# Editing a minibinder against an archaeal TATA-box-binding protein

A phenylalanine on a loop of the target, an archaeal TATA-box-binding protein, nestles against the first and third helices of a 64-residue minibinder. The rest of the site runs mostly across strands, mixing hydrophobic side chains with polar and charged ones.

Target sequence: MSKPTYKIVNIVASVRFGIEKIIDLNNIAMKNKNTEYNPDTFPGLIYRIQNPKSTILVFSTGKLVLTGLKKEKDVVPITDKVLKVIKKYGAKVTSEPEIKIQNIVASGDLNLRLNLDLMSISLERALYEPEVFPGLIYRMQTPKVVFLIFASGKIVCVGAKSETDVQQAVKQLLKEIEELGFSSD

Starting binder: MSKFEVLVSAAASILREKGELTQEELDDFIKFLINGEDGFTEKELKKLKKKAKKIIKKFSKKLQ

Backbone model:
Amino acid sequence: MSKPTYKIVNIVASVRFGIEKIIDLNNIAMKNKNTEYNPDTFPGLIYRIQNPKSTILVFSTGKLVLTGLKKEKDVVPITDKVLKVIKKYGAKVTSEPEIKIQNIVASGDLNLRLNLDLMSISLERALYEPEVFPGLIYRMQTPKVVFLIFASGKIVCVGAKSETDVQQAVKQLLKEIEELGFSSD
Amino acid sequence: MSKFEVLVSAAASILREKGELTQEELDDFIKFLINGEDGFTEKELKKLKKKAKKIIKKFSKKLQ
Repeated sequence: MSKPTYKIVNIVASVRFGIEKIIDLNNIAMKNKNTEYNPDTFPGLIYRIQNPKSTILVFSTGKLVLTGLKKEKDVVPITDKVLKVIKKYGAKVTSEPEIKIQNIVASGDLNLRLNLDLMSISLERALYEPEVFPGLIYRMQTPKVVFLIFASGKIVCVGAKSETDVQQAVKQLLKEIEELGFSSD
Repeated sequence: MSKFEVLVSAAASILREKGELTQEELDDFIKFLINGEDGFTEKELKKLKKKAKKIIKKFSKKLQ
């Protein structure tokens, strides 16, 4: 039996921090390349970073949204980089940032063919409507994630809050598949 | 997360990783997932939802 594989393909995090005054997003956009600020179309400033490649949304109220990261360890350094720019051009920052992982998406392969019809009647919180979507949607409670599971053995894990939760969720899913005999192989 | 949000998150993230979605397109889906319909006109929202259905279908075919 081949070992399951997965990789993290996207991390979304939010950051909140204290500010003395509303952040001057126009000044940030004027003074920094790789930023876009068009308030008629979107209230936040878009800040694109290359190393690691990511996009940060900056809101004038003291909120960031970080997207496109693939490693949890990069969240703090990217936050610090953006805060440095905000402190220099945008506003006085009055508190340490509060960082929250909102969503981790991982793509993987169990390396097993799966009987989705059997899984749908055996697993609680599983929805399989192949005429609508060819994968089975499984809402795992511990850890709290949602799996998209395909007959090919391909999986997607959505809604994880840590890399550890992804690892634990995939391990738990494989255990359930093996114990309950969902493999066609 | 709603079923739609789960599917959009998965499709956009995986297609972006495979180079089949631009960063701008991913950003639009992320803006929607975080803020909902706020910040989009009705025309923009209709276009975004139509595109979401297309990427969900494309993504699922790759994993079948």

Every structure and outcome here is computed, and none has been tested experimentally. Each candidate carries edits to the binder and is compared with the working design, the best up to that point.

## Methionine in place of Lys3, lysine in place of Gln23

Lys3, in helix 1, forms a salt bridge with target Glu129 and touches target Ile137. Gln23, in helix 2, hydrogen-bonds to target Thr55. On predicted binding, keep these edits or toss them?

Toss them; predicted binding worsens. The candidate cannot be placed reliably, so its contacts are unknown. Methionine cannot form the salt bridge, which may matter, but either edit could be responsible.

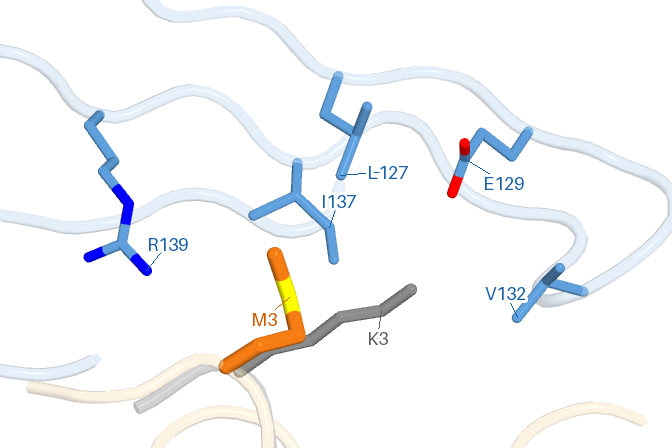
Methionine in place of Lys3 near target Glu129 and Ile137, with the old side chain gray, the new one orange and target residues blue. Throughout, dashed lines are the polar contacts of just the one model drawn; the text follows the consensus of the predictions, so the two can differ.

## Aspartate in place of Glu17

Glu17, in helix 1, pairs with target Lys7 and Lys70 and rests against target Val9. Does shortening it compromise predicted binding?

No, it is a predicted improvement, and this becomes the working design. Aspartate keeps the same partners, while neighboring binder Arg16 gains a hydrogen bond to the backbone of target Gly68. The shorter acid may seat this end of the helix better.

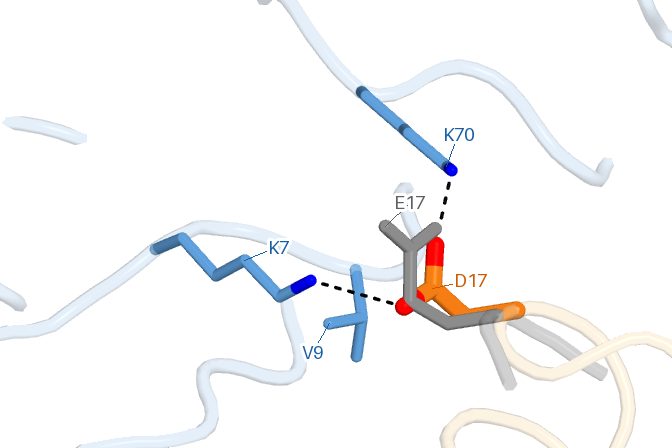
Aspartate in place of Glu17, with target Lys7, Val9 and Lys70.

## Alanine in place of Asp17, leucine in place of Ile56, lysine in place of Leu63

Asp17 holds the two target lysines. In helix 3, Ile56 now lacks a steady partner and Leu63 touches target Phe150. Is this candidate a stronger or weaker predicted binder?

A much weaker one, as modelled. Leu56 reaches target Phe133, but Ala17 loses the salt bridges and Lys63 leaves Phe150. Both losses plausibly contribute.

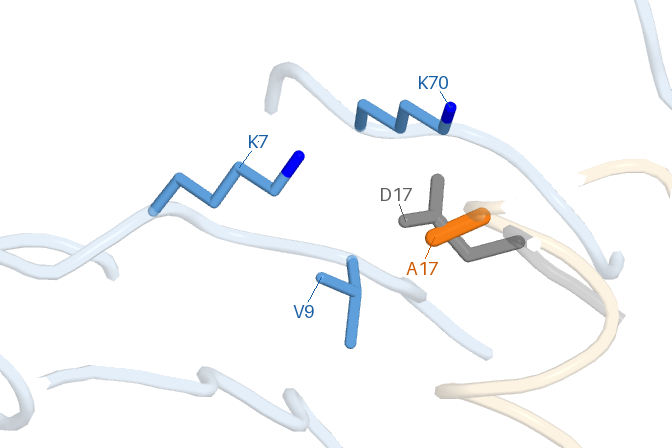
Alanine in place of Asp17, with target Lys7, Val9 and Lys70.

## Phenylalanine in place of Leu26, methionine in place of Leu63

Leu26, in helix 2, has no lasting target contact, while Leu63 lies against target Phe150. Is the pair a gain, a loss or neutral for predicted binding?

A predicted gain, and both edits carry forward. Phe26 covers target Asn10 and Gly68. Met63 keeps Phe150 and adds target Lys154, plus a backbone hydrogen bond to target Ser152. A broad ring and a flexible chain may fill these spots better, though their shares cannot be separated.

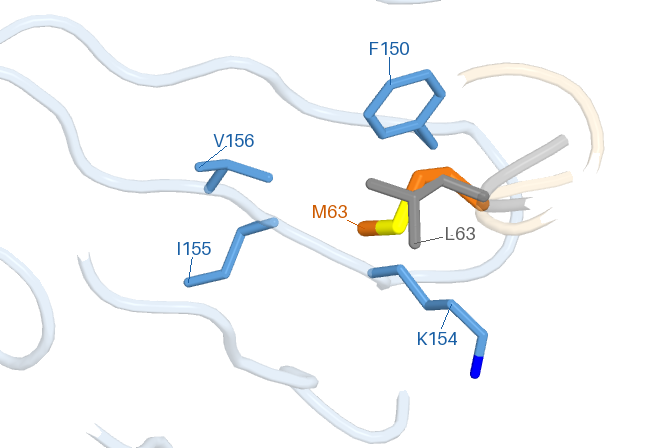
Methionine in place of Leu63, with target Phe150 and Lys154.

## Tryptophan in place of Asn35, lysine in place of Ser60

Asn35, in helix 2, grazes target Phe42 and Phe59. Ser60, in helix 3, sits against target Phe133 and Pro134. Does this candidate deserve priority for making?

No; predicted binding falls. Trp35 finds no steady partner. Lys60 keeps Phe133 and hydrogen-bonds to the backbone of target Val132, but loses Pro134. A long, charged chain may suit that loop less well than serine, although it is not tested alone.

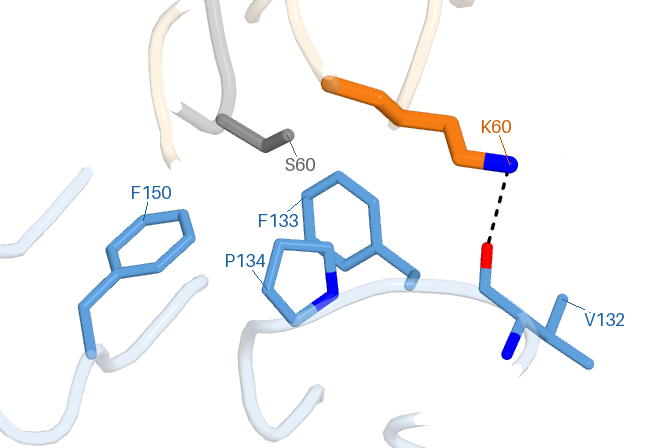
Lysine in place of Ser60, with target Val132, Phe133 and Pro134.

## Isoleucine in place of Val6

Val6, in helix 1, fits among target Val146, Leu148 and Val158. Is isoleucine one to keep or toss?

Either; predicted binding is about the same, so valine stays. Ile6 retains only Val146, suggesting that this hydrophobic patch tolerates an extra carbon without rewarding it.

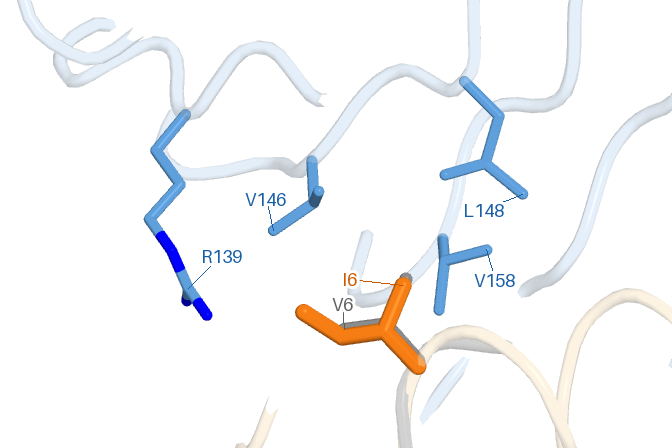
Isoleucine in place of Val6, with target Val146, Leu148 and Val158.

## Glutamine in place of Phe26, leucine in place of Met63

Phe26 covers target Asn10 and Gly68, and Met63 meets target Phe150, Ser152 and Lys154. Do these edits compromise binding?

Yes, according to the prediction. Leu63 keeps methionine's partners, but Gln26 only brushes Asn10, and binder Arg16 loses its bond to Gly68. The contacts point toward the missing ring without isolating it.

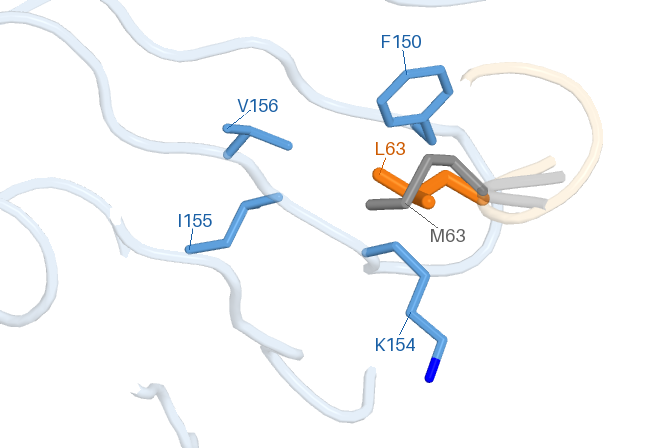
Leucine in place of Met63, with target Phe150 and Lys154.

## Glutamine in place of Ile30, aspartate in place of Glu37, glutamine in place of Glu44

Ile30, in helix 2, touches target Thr67. Glu37, in a loop, and Glu44, in helix 3, have no steady partners. Stronger or weaker than the working design?

Much stronger, as predicted, and all three edits are kept. Gln30 stays against Thr67 and adds a hydrogen bond to target Asn10, so an amide plausibly suits this polar spot. Asp37 and Gln44 still make no steady contact, but could help indirectly.

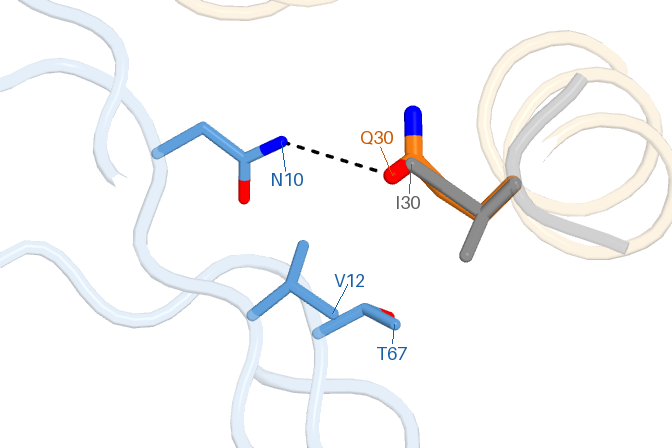
Glutamine in place of Ile30, with target Asn10 and Thr67.

## Asparagine in place of Phe26 and Gln30, tryptophan in place of Asn35

Phe26 lies over target Asn10 and Gly68, Gln30 meets target Asn10 and Thr67, and Asn35 now touches target Phe42. Gain, loss or neutral?

Roughly neutral for predicted binding, so the working design stands. Asn26 and Trp35 have no steady partners, and Asn30 shifts to target Leu57. Binder Arg16 now hydrogen-bonds to Asn10 and Thr67, perhaps compensating. Neither Phe26 nor Gln30 appears indispensable.

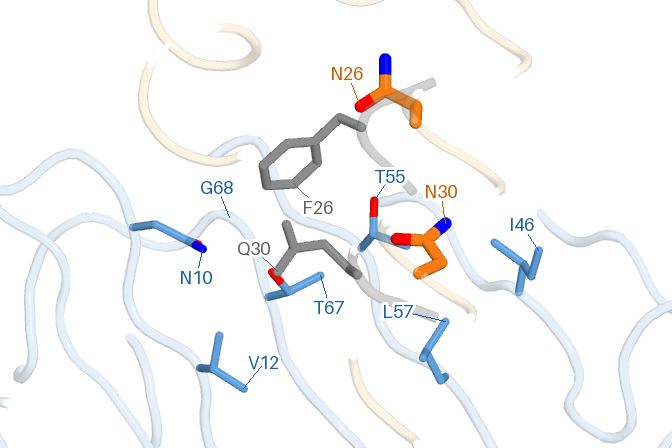
Asparagine in place of Gln30 and Phe26, with target Asn10, Leu57, Thr67 and Gly68.

## Tyrosine in place of Leu7, glutamine in place of Phe26, leucine in place of Gln64

Leu7, in helix 1, touches target Phe133 and Leu148. Phe26 covers target Asn10 and Gly68, and the terminal Gln64 rests on target Pro134. Should this candidate be prioritized?

No; predicted binding falls sharply. Tyr7 adds target Ile137 and Leu64 keeps Pro134, but Gln26 has no steady contact and binder Arg16 loses its bonds to the target backbone. Tyrosine's bulk may displace helix 1, compounding the changes around position 26.

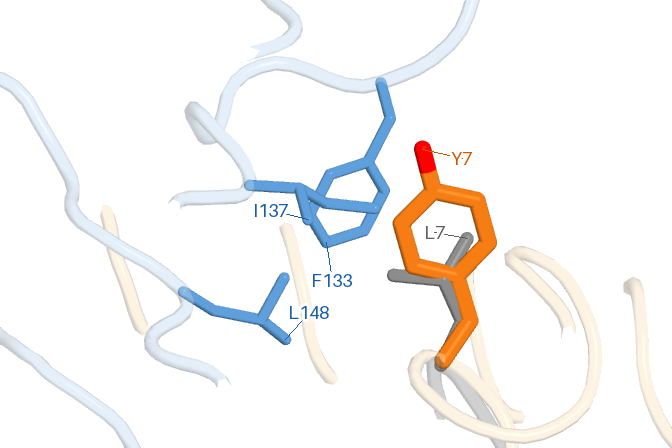
Tyrosine in place of Leu7, with target Phe133, Ile137 and Leu148.

## Threonine in place of Ser9

Ser9, in helix 1, hydrogen-bonds to target Asn103. Keep threonine or toss it?

Either; predicted binding hardly moves, and serine stays. Thr9 trades that bond for contact with target Val158. Binder Gln30 also loses its bond to target Asn10, another hint that this bond is not essential.

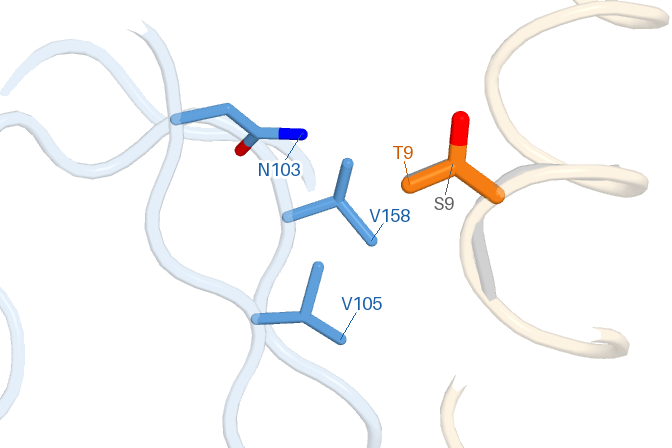
Threonine in place of Ser9, with target Asn103, Val105 and Val158.

## Aspartate in place of Glu25

Glu25, in helix 2, has no steady target partner. Does the shorter acid compromise predicted binding?

No, it roughly matches the working design, which keeps glutamate. Asp25 also stays clear of the target and preserves the charge, which probably explains the tie.

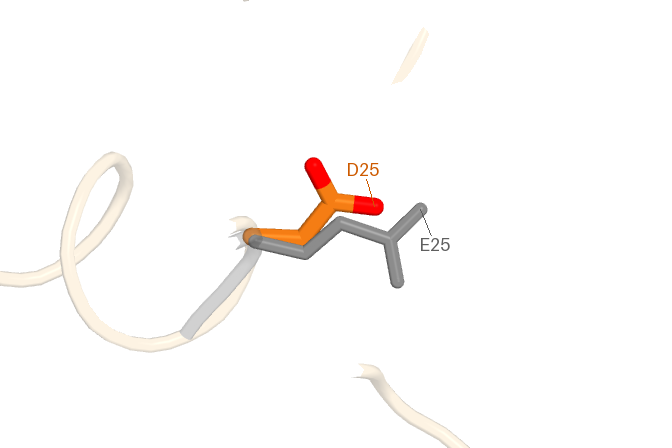
Aspartate in place of Glu25, with no target residue near enough to draw.

## Valine in place of Ile14, phenylalanine in place of Asn35

Ile14, in helix 1, touches target Ser107 and Val156, while Asn35 touches target Phe42. Does the pair make a stronger or weaker binder?

A stronger one in the prediction, and both edits join the working design. Val14 keeps only Val156, whereas Phe35 settles against target Phe42, Leu57 and Phe59. The ring is the likelier contributor, apparently fitting a hydrophobic patch that the larger tryptophan never holds.

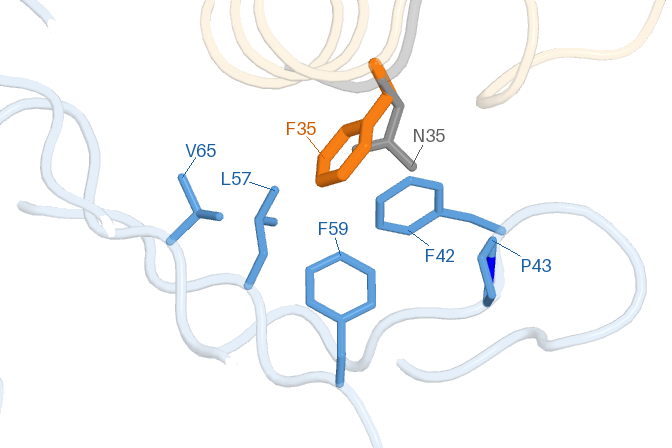
Phenylalanine in place of Asn35, with target Phe42, Leu57 and Phe59.

## Alanine in place of Val14, glycine in place of Asp17

Val14 rests on target Val156, and Asp17 pairs with target Lys7 and Lys70 beside target Val9. Gain, loss or neutral?

A large predicted loss. Ala14 merely skims Val9, and Gly17 holds nothing. Losing both packing and charge pairing probably loosens helix 1, and glycine may also destabilize it.

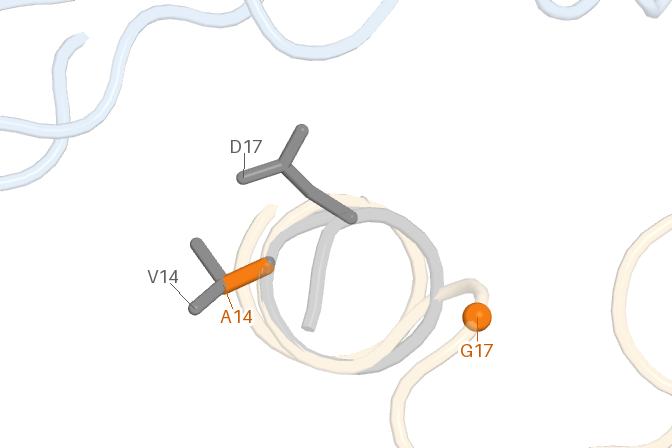
Glycine in place of Asp17 and alanine in place of Val14, with the old binder laid onto the new pose and no target residue near enough to draw.

## Phenylalanine in place of Leu7, histidine in place of Met63

Leu7 touches target Phe133 and Leu148, and Met63 meets target Phe150, Ser152 and Lys154. Is this a candidate to prioritize?

No; predicted binding declines. Phe7 adds target Ile137 and His63 keeps methionine's partners, while binder Val6 loses target Val158. The contacts explain little, though a ring at position 7 may again crowd the helix.

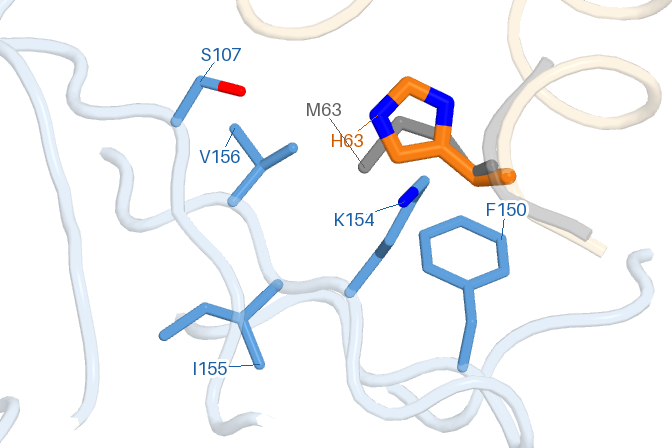
Histidine in place of Met63, with target Phe150 and Lys154.

## What the target favors

The best design carries Val14, Asp17, Phe26, Gln30, Phe35, Asp37, Gln44 and Met63. It is predicted to bind far better than the start, with a confidently modelled interface.

Final binder: MSKFEVLVSAAASVLRDKGELTQEEFDDFQKFLIFGDDGFTEKQLKKLKKKAKKIIKKFSKKMQ

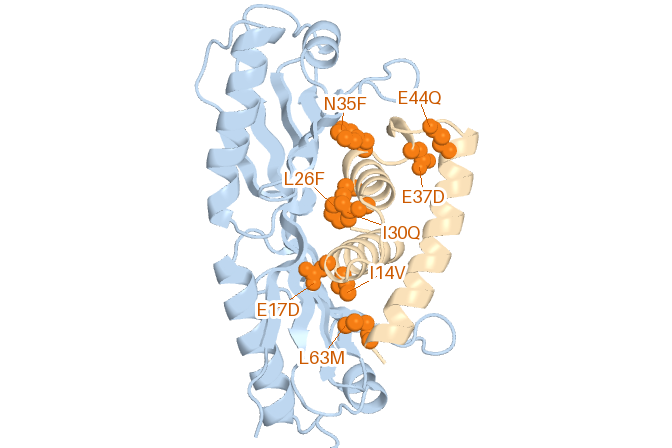
The final complex, with the target pale blue, the binder pale orange and side chains that differ from the start as orange spheres.

In helix 1, the predictions favor aliphatic side chains at binder positions 6, 7 and 14, against target Phe133, Leu148 and Val156. They favor a short acid at 17 between target Lys7 and Lys70, the only improvement traced to a single edit.

In helix 2, they favor phenylalanine at 26 over target Gly68, glutamine at 30 beside target Asn10, and phenylalanine at 35 against target Phe42, Leu57 and Phe59, although a different arrangement there ties with an earlier working design. In helix 3, they favor serine at 60 beside target Pro134 and methionine at 63 against target Phe150.

With the caveat that each comes bundled with other edits, the predictions argue against removing the acid at 17, aromatic rings at 7, glutamine at 26, lysine at 60 or 63, and giving up the polar partnerships of binder Lys3 and Gln23.